# Designing a minibinder for a MIP18 family-like protein

A glutamate, set in a loop between a proline and an isoleucine, marked the site on our target, a MIP18 family-like domain-containing protein from unclassified Candidatus Omnitrophota. Every structure and binding effect here was computed rather than measured.

The target: MPTREEVIEAVKQVYDPEIPVNVYDLGLIYEINVQGQKVVLKMTLTSQGCPSARELPDMVRTRIAVLPNVQDVDVQLVWDPAWNPSMISPQGKQILKLEDEY

The 89-residue starting binder: QHHYSPEITEAIIPVRVFGNKLVEKLEEAGLEGEIPERIEKLNKIEERIKKSSKNARKFLKAYRRLKKEGETLENLKKMFDYAVKEILQ

Computed backbone of the complex, before any changes:
């Protein structure tokens, strides 16, 4: 069975195409449910209108699917609650400090 | 991963936060019909910002002013009009 921690580490390998922070530390992952050999994950994007970011759910699905003992991955794209910067982890905020000041 | 200048990198999150807030306020006001065109222009604005530190600085300055004055629908529309004029025009 995959652990929740193994799924999180896999997700941390996936980066936003424009923001230099992985999708987990960026606060894009809303839920992770491990159901035997199936992983169900709810995630969002930083904005609804960004075409390049629409590939992120498939990138996340693919990265989880290569974990040992994973048979099925369901990545659900959700828009509620809308993403906001307060969802960025402390590690993500540290990486982005230059973006907060100009 | 992209290797943008620090100024450009700093502007990407604000552009997306601004867009999300504008959409939210338009929905609350029953103005959903305006959303598709505004999103299209915001995507073009983001593309111009990714290519120019000058455009990034213009947007960041206006964004900081918006945060100080409050994110009312009126102020969001004023900033949107400013960004269209200064970055797309």
């Amino acid at each position: 069975m995959p652990t929740r921690e193994e799924v999180i580490e896999a997700v941390k390998q996936v980066y936003d195409p424009e923001i230099p922070v992985n999708v987990y530390d960026l606060g894009l992952i809303y839920e992770i449910n491990v159901q035997g050999q199936k992983v169900v994950l709810k995630m969002t994007l930083t904005s609804q209108g960004c075409p390049s970011a629409r590939e992120l759910p498939d990138m996340v699905r693919t990265r989880i699917a290569v974990l040992p003992n994973v048979q099925d991955v369901d990545v659900q794209l959700v828009w509620d609650p809308a993403w906001n910067p307060s969802m960025i982890s402390p590690q993500g905020k540290q990486i982005l400090k230059l973006e907060d000041e100009y | 991963q992209h290797h943008y200048s620090p100024e450009i990198t700093e502007a990407i999150i604000p552009v997306r936060v601004f867009g999300n807030k504008l959409v939210e306020k338009l929905e609350e006001a029953g103005l959903e019909g305006e959303i598709p065109e505004r999103i299209e222009k915001l995507n073009k604005i983001e593309e111009r910002i990714k290519k120019s530190s000058k455009n990034a600085r213009k947007f960041l300055k206006a964004y900081r002013r918006l945060k100080k004055e409050g994110e009312t629908l009126e102020n969001l529309k004023k900033m949107f009009d400013y960004a269209v004029k200064e970055i797309l025009q």

That glutamate was the target's E18. The binder met it with Y4, I12, R16 and K50, and laid its first helix across the neighbouring loops. Each trial mutated the best design so far, and only improvements were carried forward.

## Trial 1: Q1M, E7R and R16K

Relative to the start, Q1M, E7R and R16K made the predicted interaction neither stronger nor weaker. M1 rested against the target's Y15, and position 7 stayed uninvolved. In helix 1, R16 had formed a salt bridge with the target's D16 and a hydrogen bond with T46, whereas K16 paired with E18. Gains and losses may have cancelled.

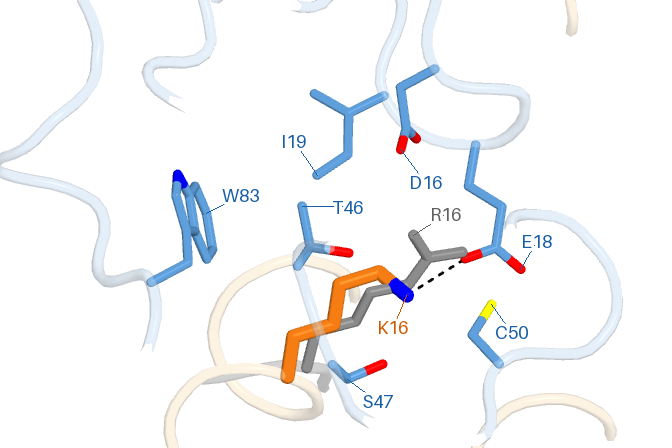
R16K near the target's D16, E18 and T46, with the old side chain gray, the new one orange and target residues blue. These views use one predicted model apiece and draw its polar contacts as dashes; the text follows the consensus of the predictions, so the two can differ.

## Trial 2: R64K

As a result of R64K, predicted affinity was neither gained nor lost. This helix 3 position gave up its salt bridge with the target's E101, which suggested that the pair contributed little.

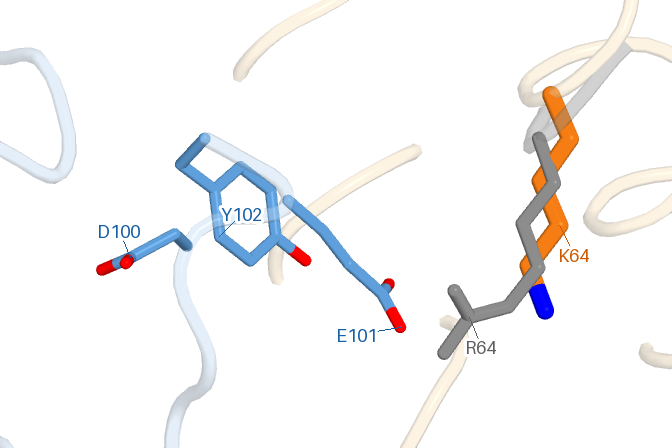
R64K beside the target's D100, E101 and Y102.

## Trial 3: Q1E and K50A

The Q1E, K50A variant was predicted to bind less tightly than the best design so far. It could not be placed reliably on the target. Alanine could not replace the salt bridge from K50, in helix 2, to the target's E18, a plausible cause, although Q1E came with it.

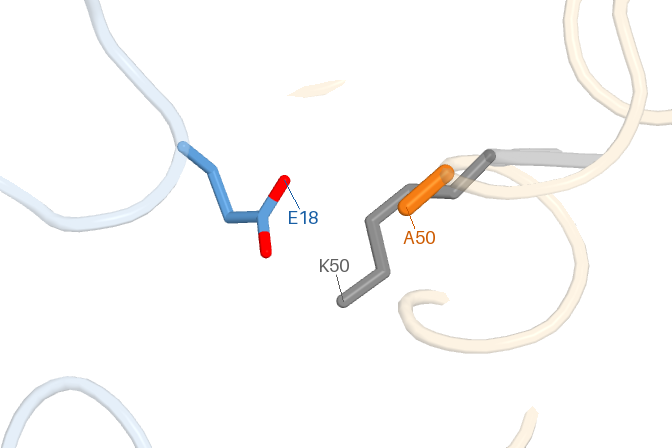
K50A and the target's E18.

## Trial 4: V17D, G19Q and K44Q

Following V17D, G19Q and K44Q, predicted binding was greatly enhanced, and we carried all three forward. In helix 1, D17 lay against the target's P85 as valine had, while Q19 brushed S47, Q48 and G49. Position 44 stayed out of contact. The binder's H2 also gained a backbone hydrogen bond with the target's P17. This trial alone could not apportion the credit.

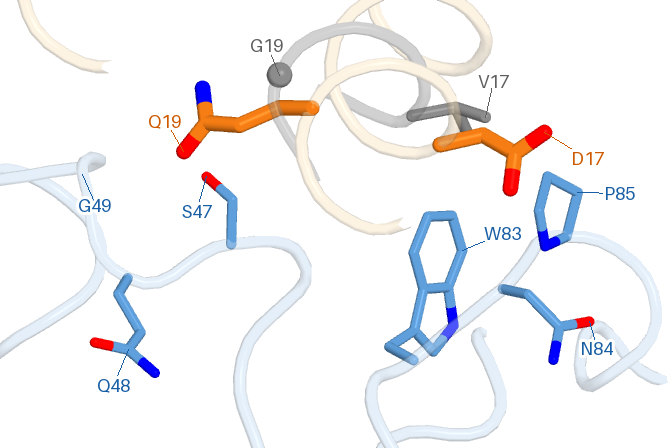
V17D and G19Q near the target's S47, Q48, G49 and P85.

## Trial 5: E46D

The predicted effect of E46D on binding, judged against the best design so far, was a reduction. Either acid placed negative charge from helix 2 near the target's E18. With the shorter one, the binder's H2 lost its bond to P17 and Y4 left E18, so the cost may have been indirect.

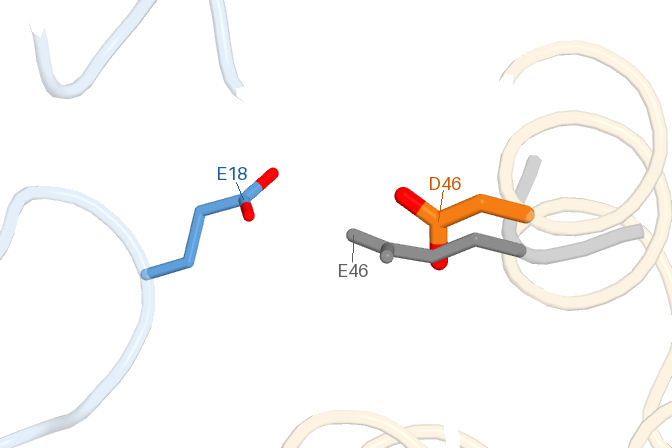
E46D and the target's E18.

## Trial 6: I13L, K50R and L60F

So, I13L, K50R and L60F against the best design so far: the variant was predicted to bind more weakly. I13, in helix 1, had nestled among the target's I19, P85 and L96; leucine reached I19 and L98 instead. R50 lost the salt bridge to E18, and F60 only grazed E101 and Y102. Preserving hydrophobicity and charge was apparently not enough.

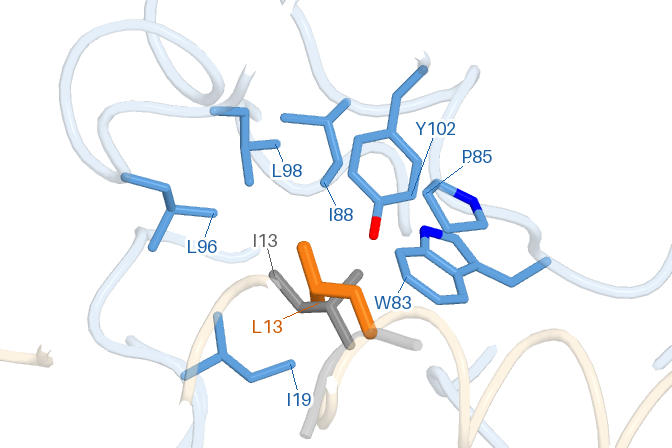
I13L among the target's I19, P85, L96 and L98.

## Trial 7: I13T, D17N and K50R

Relative to the best design so far, I13T, D17N and K50R made the predicted interaction much weaker. No dependable binding arrangement emerged. Threonine brought a hydroxyl to a hydrophobic patch, asparagine removed a charge, and arginine replaced the lysine paired with the target's E18; any could have mattered.

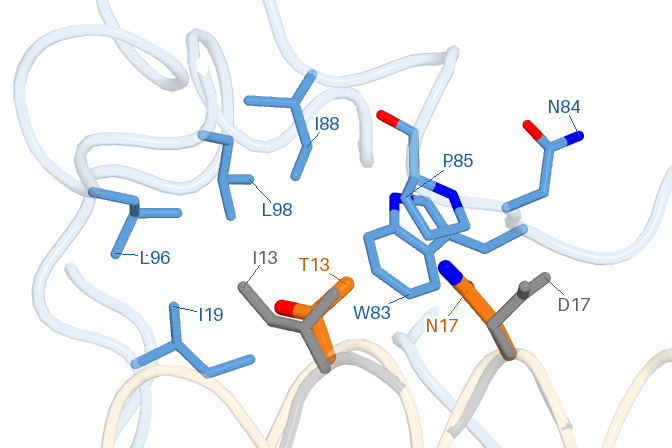
I13T and D17N, laid onto the earlier design's pose, near the target's I19, P85 and L96.

## Trial 8: E27K and E40K

As a result of E27K and E40K, predicted affinity was gained, and we kept both. Neither position, in helices 1 and 2, held a lasting target contact before or after, so contacts did not explain the gain. Added positive charge may have suited this acidic target.

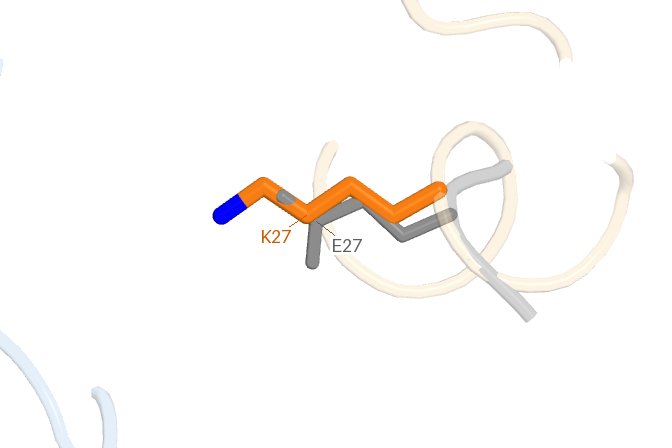
E27K, with no target residue close enough to draw.

## Trial 9: D17V

The D17V variant was predicted to bind far less tightly than the best design so far. This reversal isolated one mutation from trial 4 and showed that aspartate mattered. Both side chains touched the target's P85, but with valine the binder's R16 lost a salt bridge to E18 and N20 left A82. Aspartate perhaps helped seat the helix.

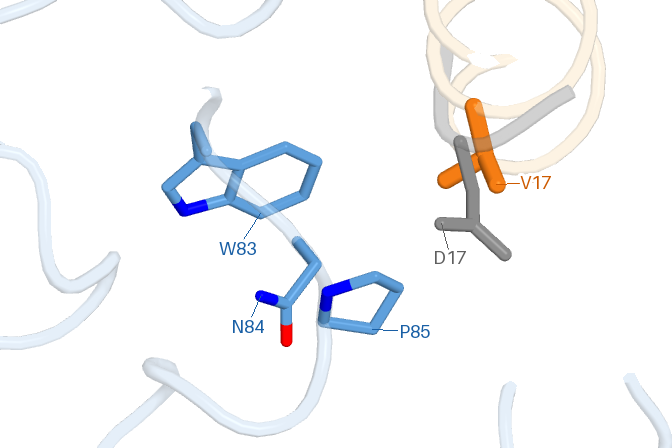
D17V beside the target's W83, N84 and P85.

## Trial 10: E10L and D17G

Following E10L and D17G, predicted binding was reduced. In helix 1, L10 removed a like-charge encounter with the target's E101 and leaned on L98, but G17 scarcely reached W83 and P85. Losing the aspartate, and putting flexible glycine in a helix, may have outweighed any benefit.

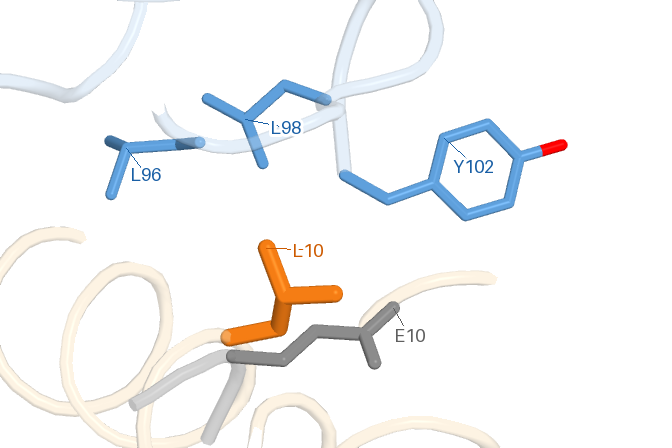
E10L near the target's L96, L98 and Y102.

## Trial 11: E46P and Y63S

The predicted effect of E46P and Y63S on binding was a large reduction. Proline removed a negative charge near the target's E18 but probably strained helix 2. Serine, in helix 3, gave up the tyrosine's packing against the target's Y102. The binder's R16 also lost its hydrogen bond to T46.

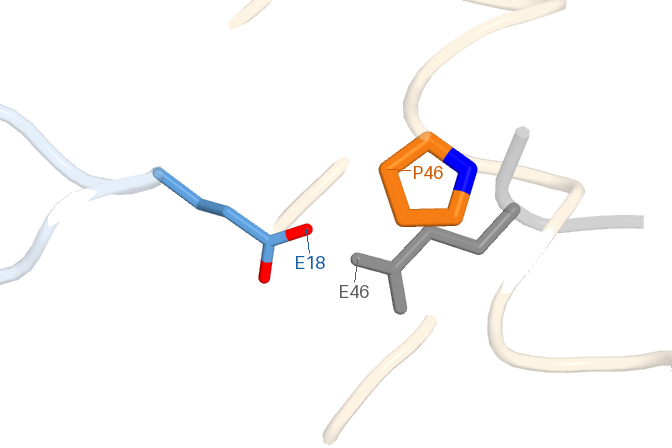
E46P and the target's E18.

## Trial 12: I13Y and N20Q

So, I13Y and N20Q against the best design so far: the variant was predicted to bind much more weakly. Its position on the target was uncertain. Tyrosine may have crowded the hydrophobic patch, while glutamine may have overshot the hydrogen bonds from N20, in helix 1, to the target's T46 and W83 backbone.

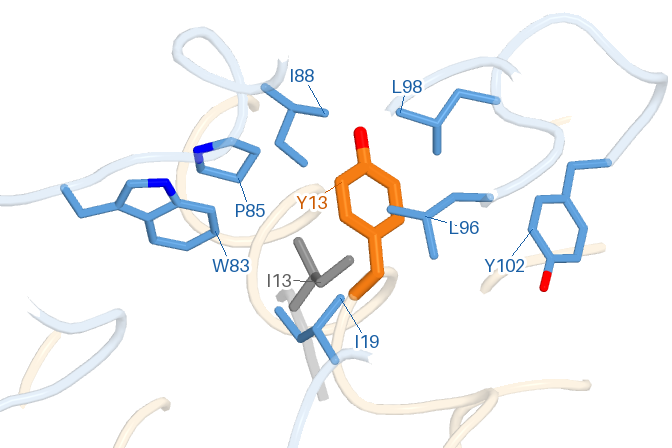
I13Y among the target's I19, W83, P85 and L96.

## Trial 13: N20S

Relative to the best design so far, N20S made the predicted interaction much weaker. Serine kept the bond to the target's W83 backbone but lost the one to T46, along with packing on S47 and A82. Asparagine's amide seemed to have just the reach to join these two loops.

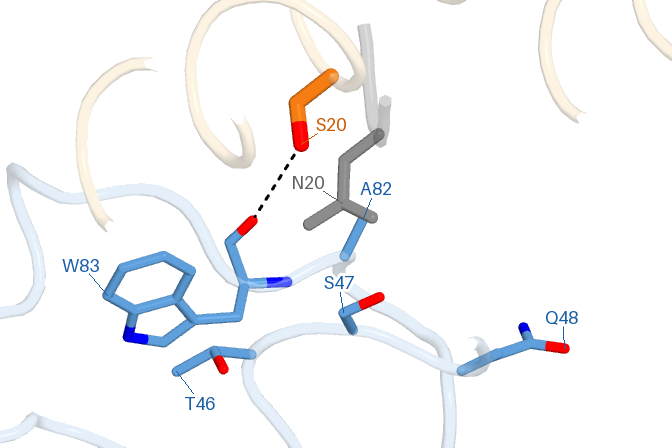
N20S near the target's T46, S47, A82 and W83.

## Trial 14: Y4L and Q19Y

As a result of Y4L and Q19Y, much predicted affinity was lost. In the N-terminal loop, leucine hardly reached the target's E18, where tyrosine had rested. Y19 preserved glutamine's hydrogen bond to the G49 backbone and pressed on S47, while the binder's R16 lost S47 and C50. The ring may have displaced that arginine, though neither mutation was tested alone.

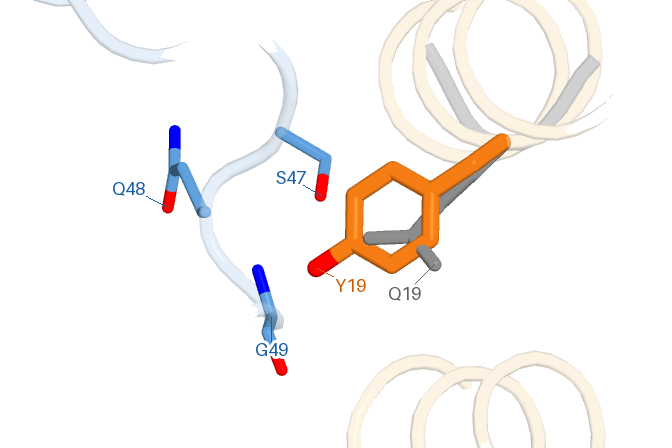
Q19Y beside the target's S47, Q48 and G49.

## Trial 15: P14L

The P14L variant was predicted to bind more tightly than the best design so far, and we adopted it. Proline had only skimmed the target's Y102; leucine packed against it. The binder's E10 also gained a hydrogen bond to Y102 and contact with L98. A larger hydrophobic side chain and a more regular helix 1 could both have helped.

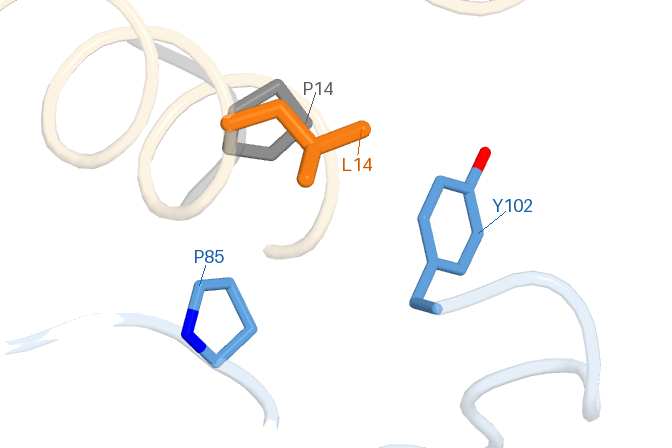
P14L near the target's P85 and Y102.

## Trial 16: I12Q, I13M and K50M

Following I12Q, I13M and K50M, predicted binding was greatly reduced. Q12, like its predecessor, made only glancing contact. M13 kept the target's I19 and P85 but traded L96 for I88, and uncharged M50 lost the salt bridge to E18. That lost pair was a likely, though unseparated, contributor.

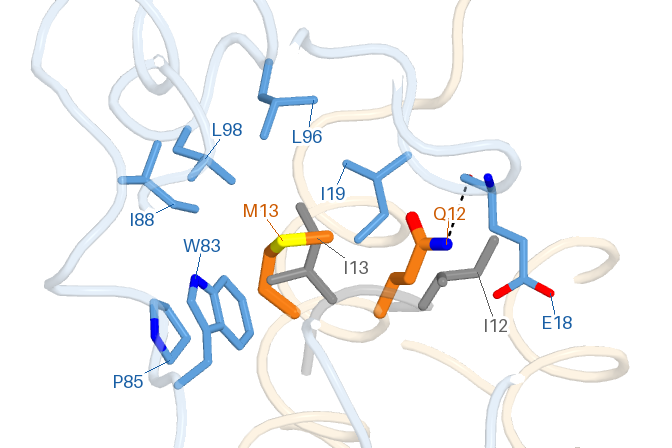
I13M and I12Q near the target's E18, I19, P85 and L96.

## What this target wants

The best design overall carried P14L, V17D, G19Q, E27K, E40K and K44Q. It was predicted to bind far better than the start, with a confidently modelled interface.

Its sequence: QHHYSPEITEAIILVRDFQNKLVEKLKEAGLEGEIPERIKKLNQIEERIKKSSKNARKFLKAYRRLKKEGETLENLKKMFDYAVKEILQ

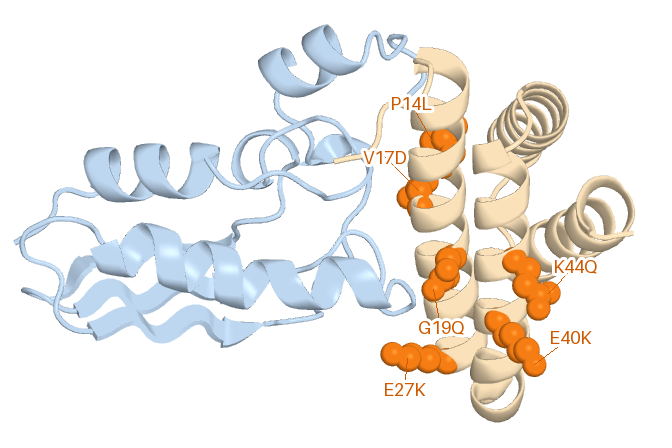
The final complex, with the target pale blue, the binder pale orange and side chains differing from the start as orange spheres.

The predictions favored a helix 1 with leucine at 14 against the target's Y102, aspartate at 17 beside P85, and asparagine at 20 bonding to the T46 and W83 backbone. Single mutations supported each choice.

Combined mutations suggested keeping the binder's I13 in the patch formed by I19, P85 and L96, its Y4 and K50 against E18, and its Y63 against Y102. R16 paired with the target's D16 and E18, although lysine was tolerated in one combination. Lysines at 27 and 40 helped as a pair, away from the interface.

The predictions argued against valine at 17, serine at 20 and aspartate at 46 and, less directly, against replacing I13 or K50, even with close chemical relatives.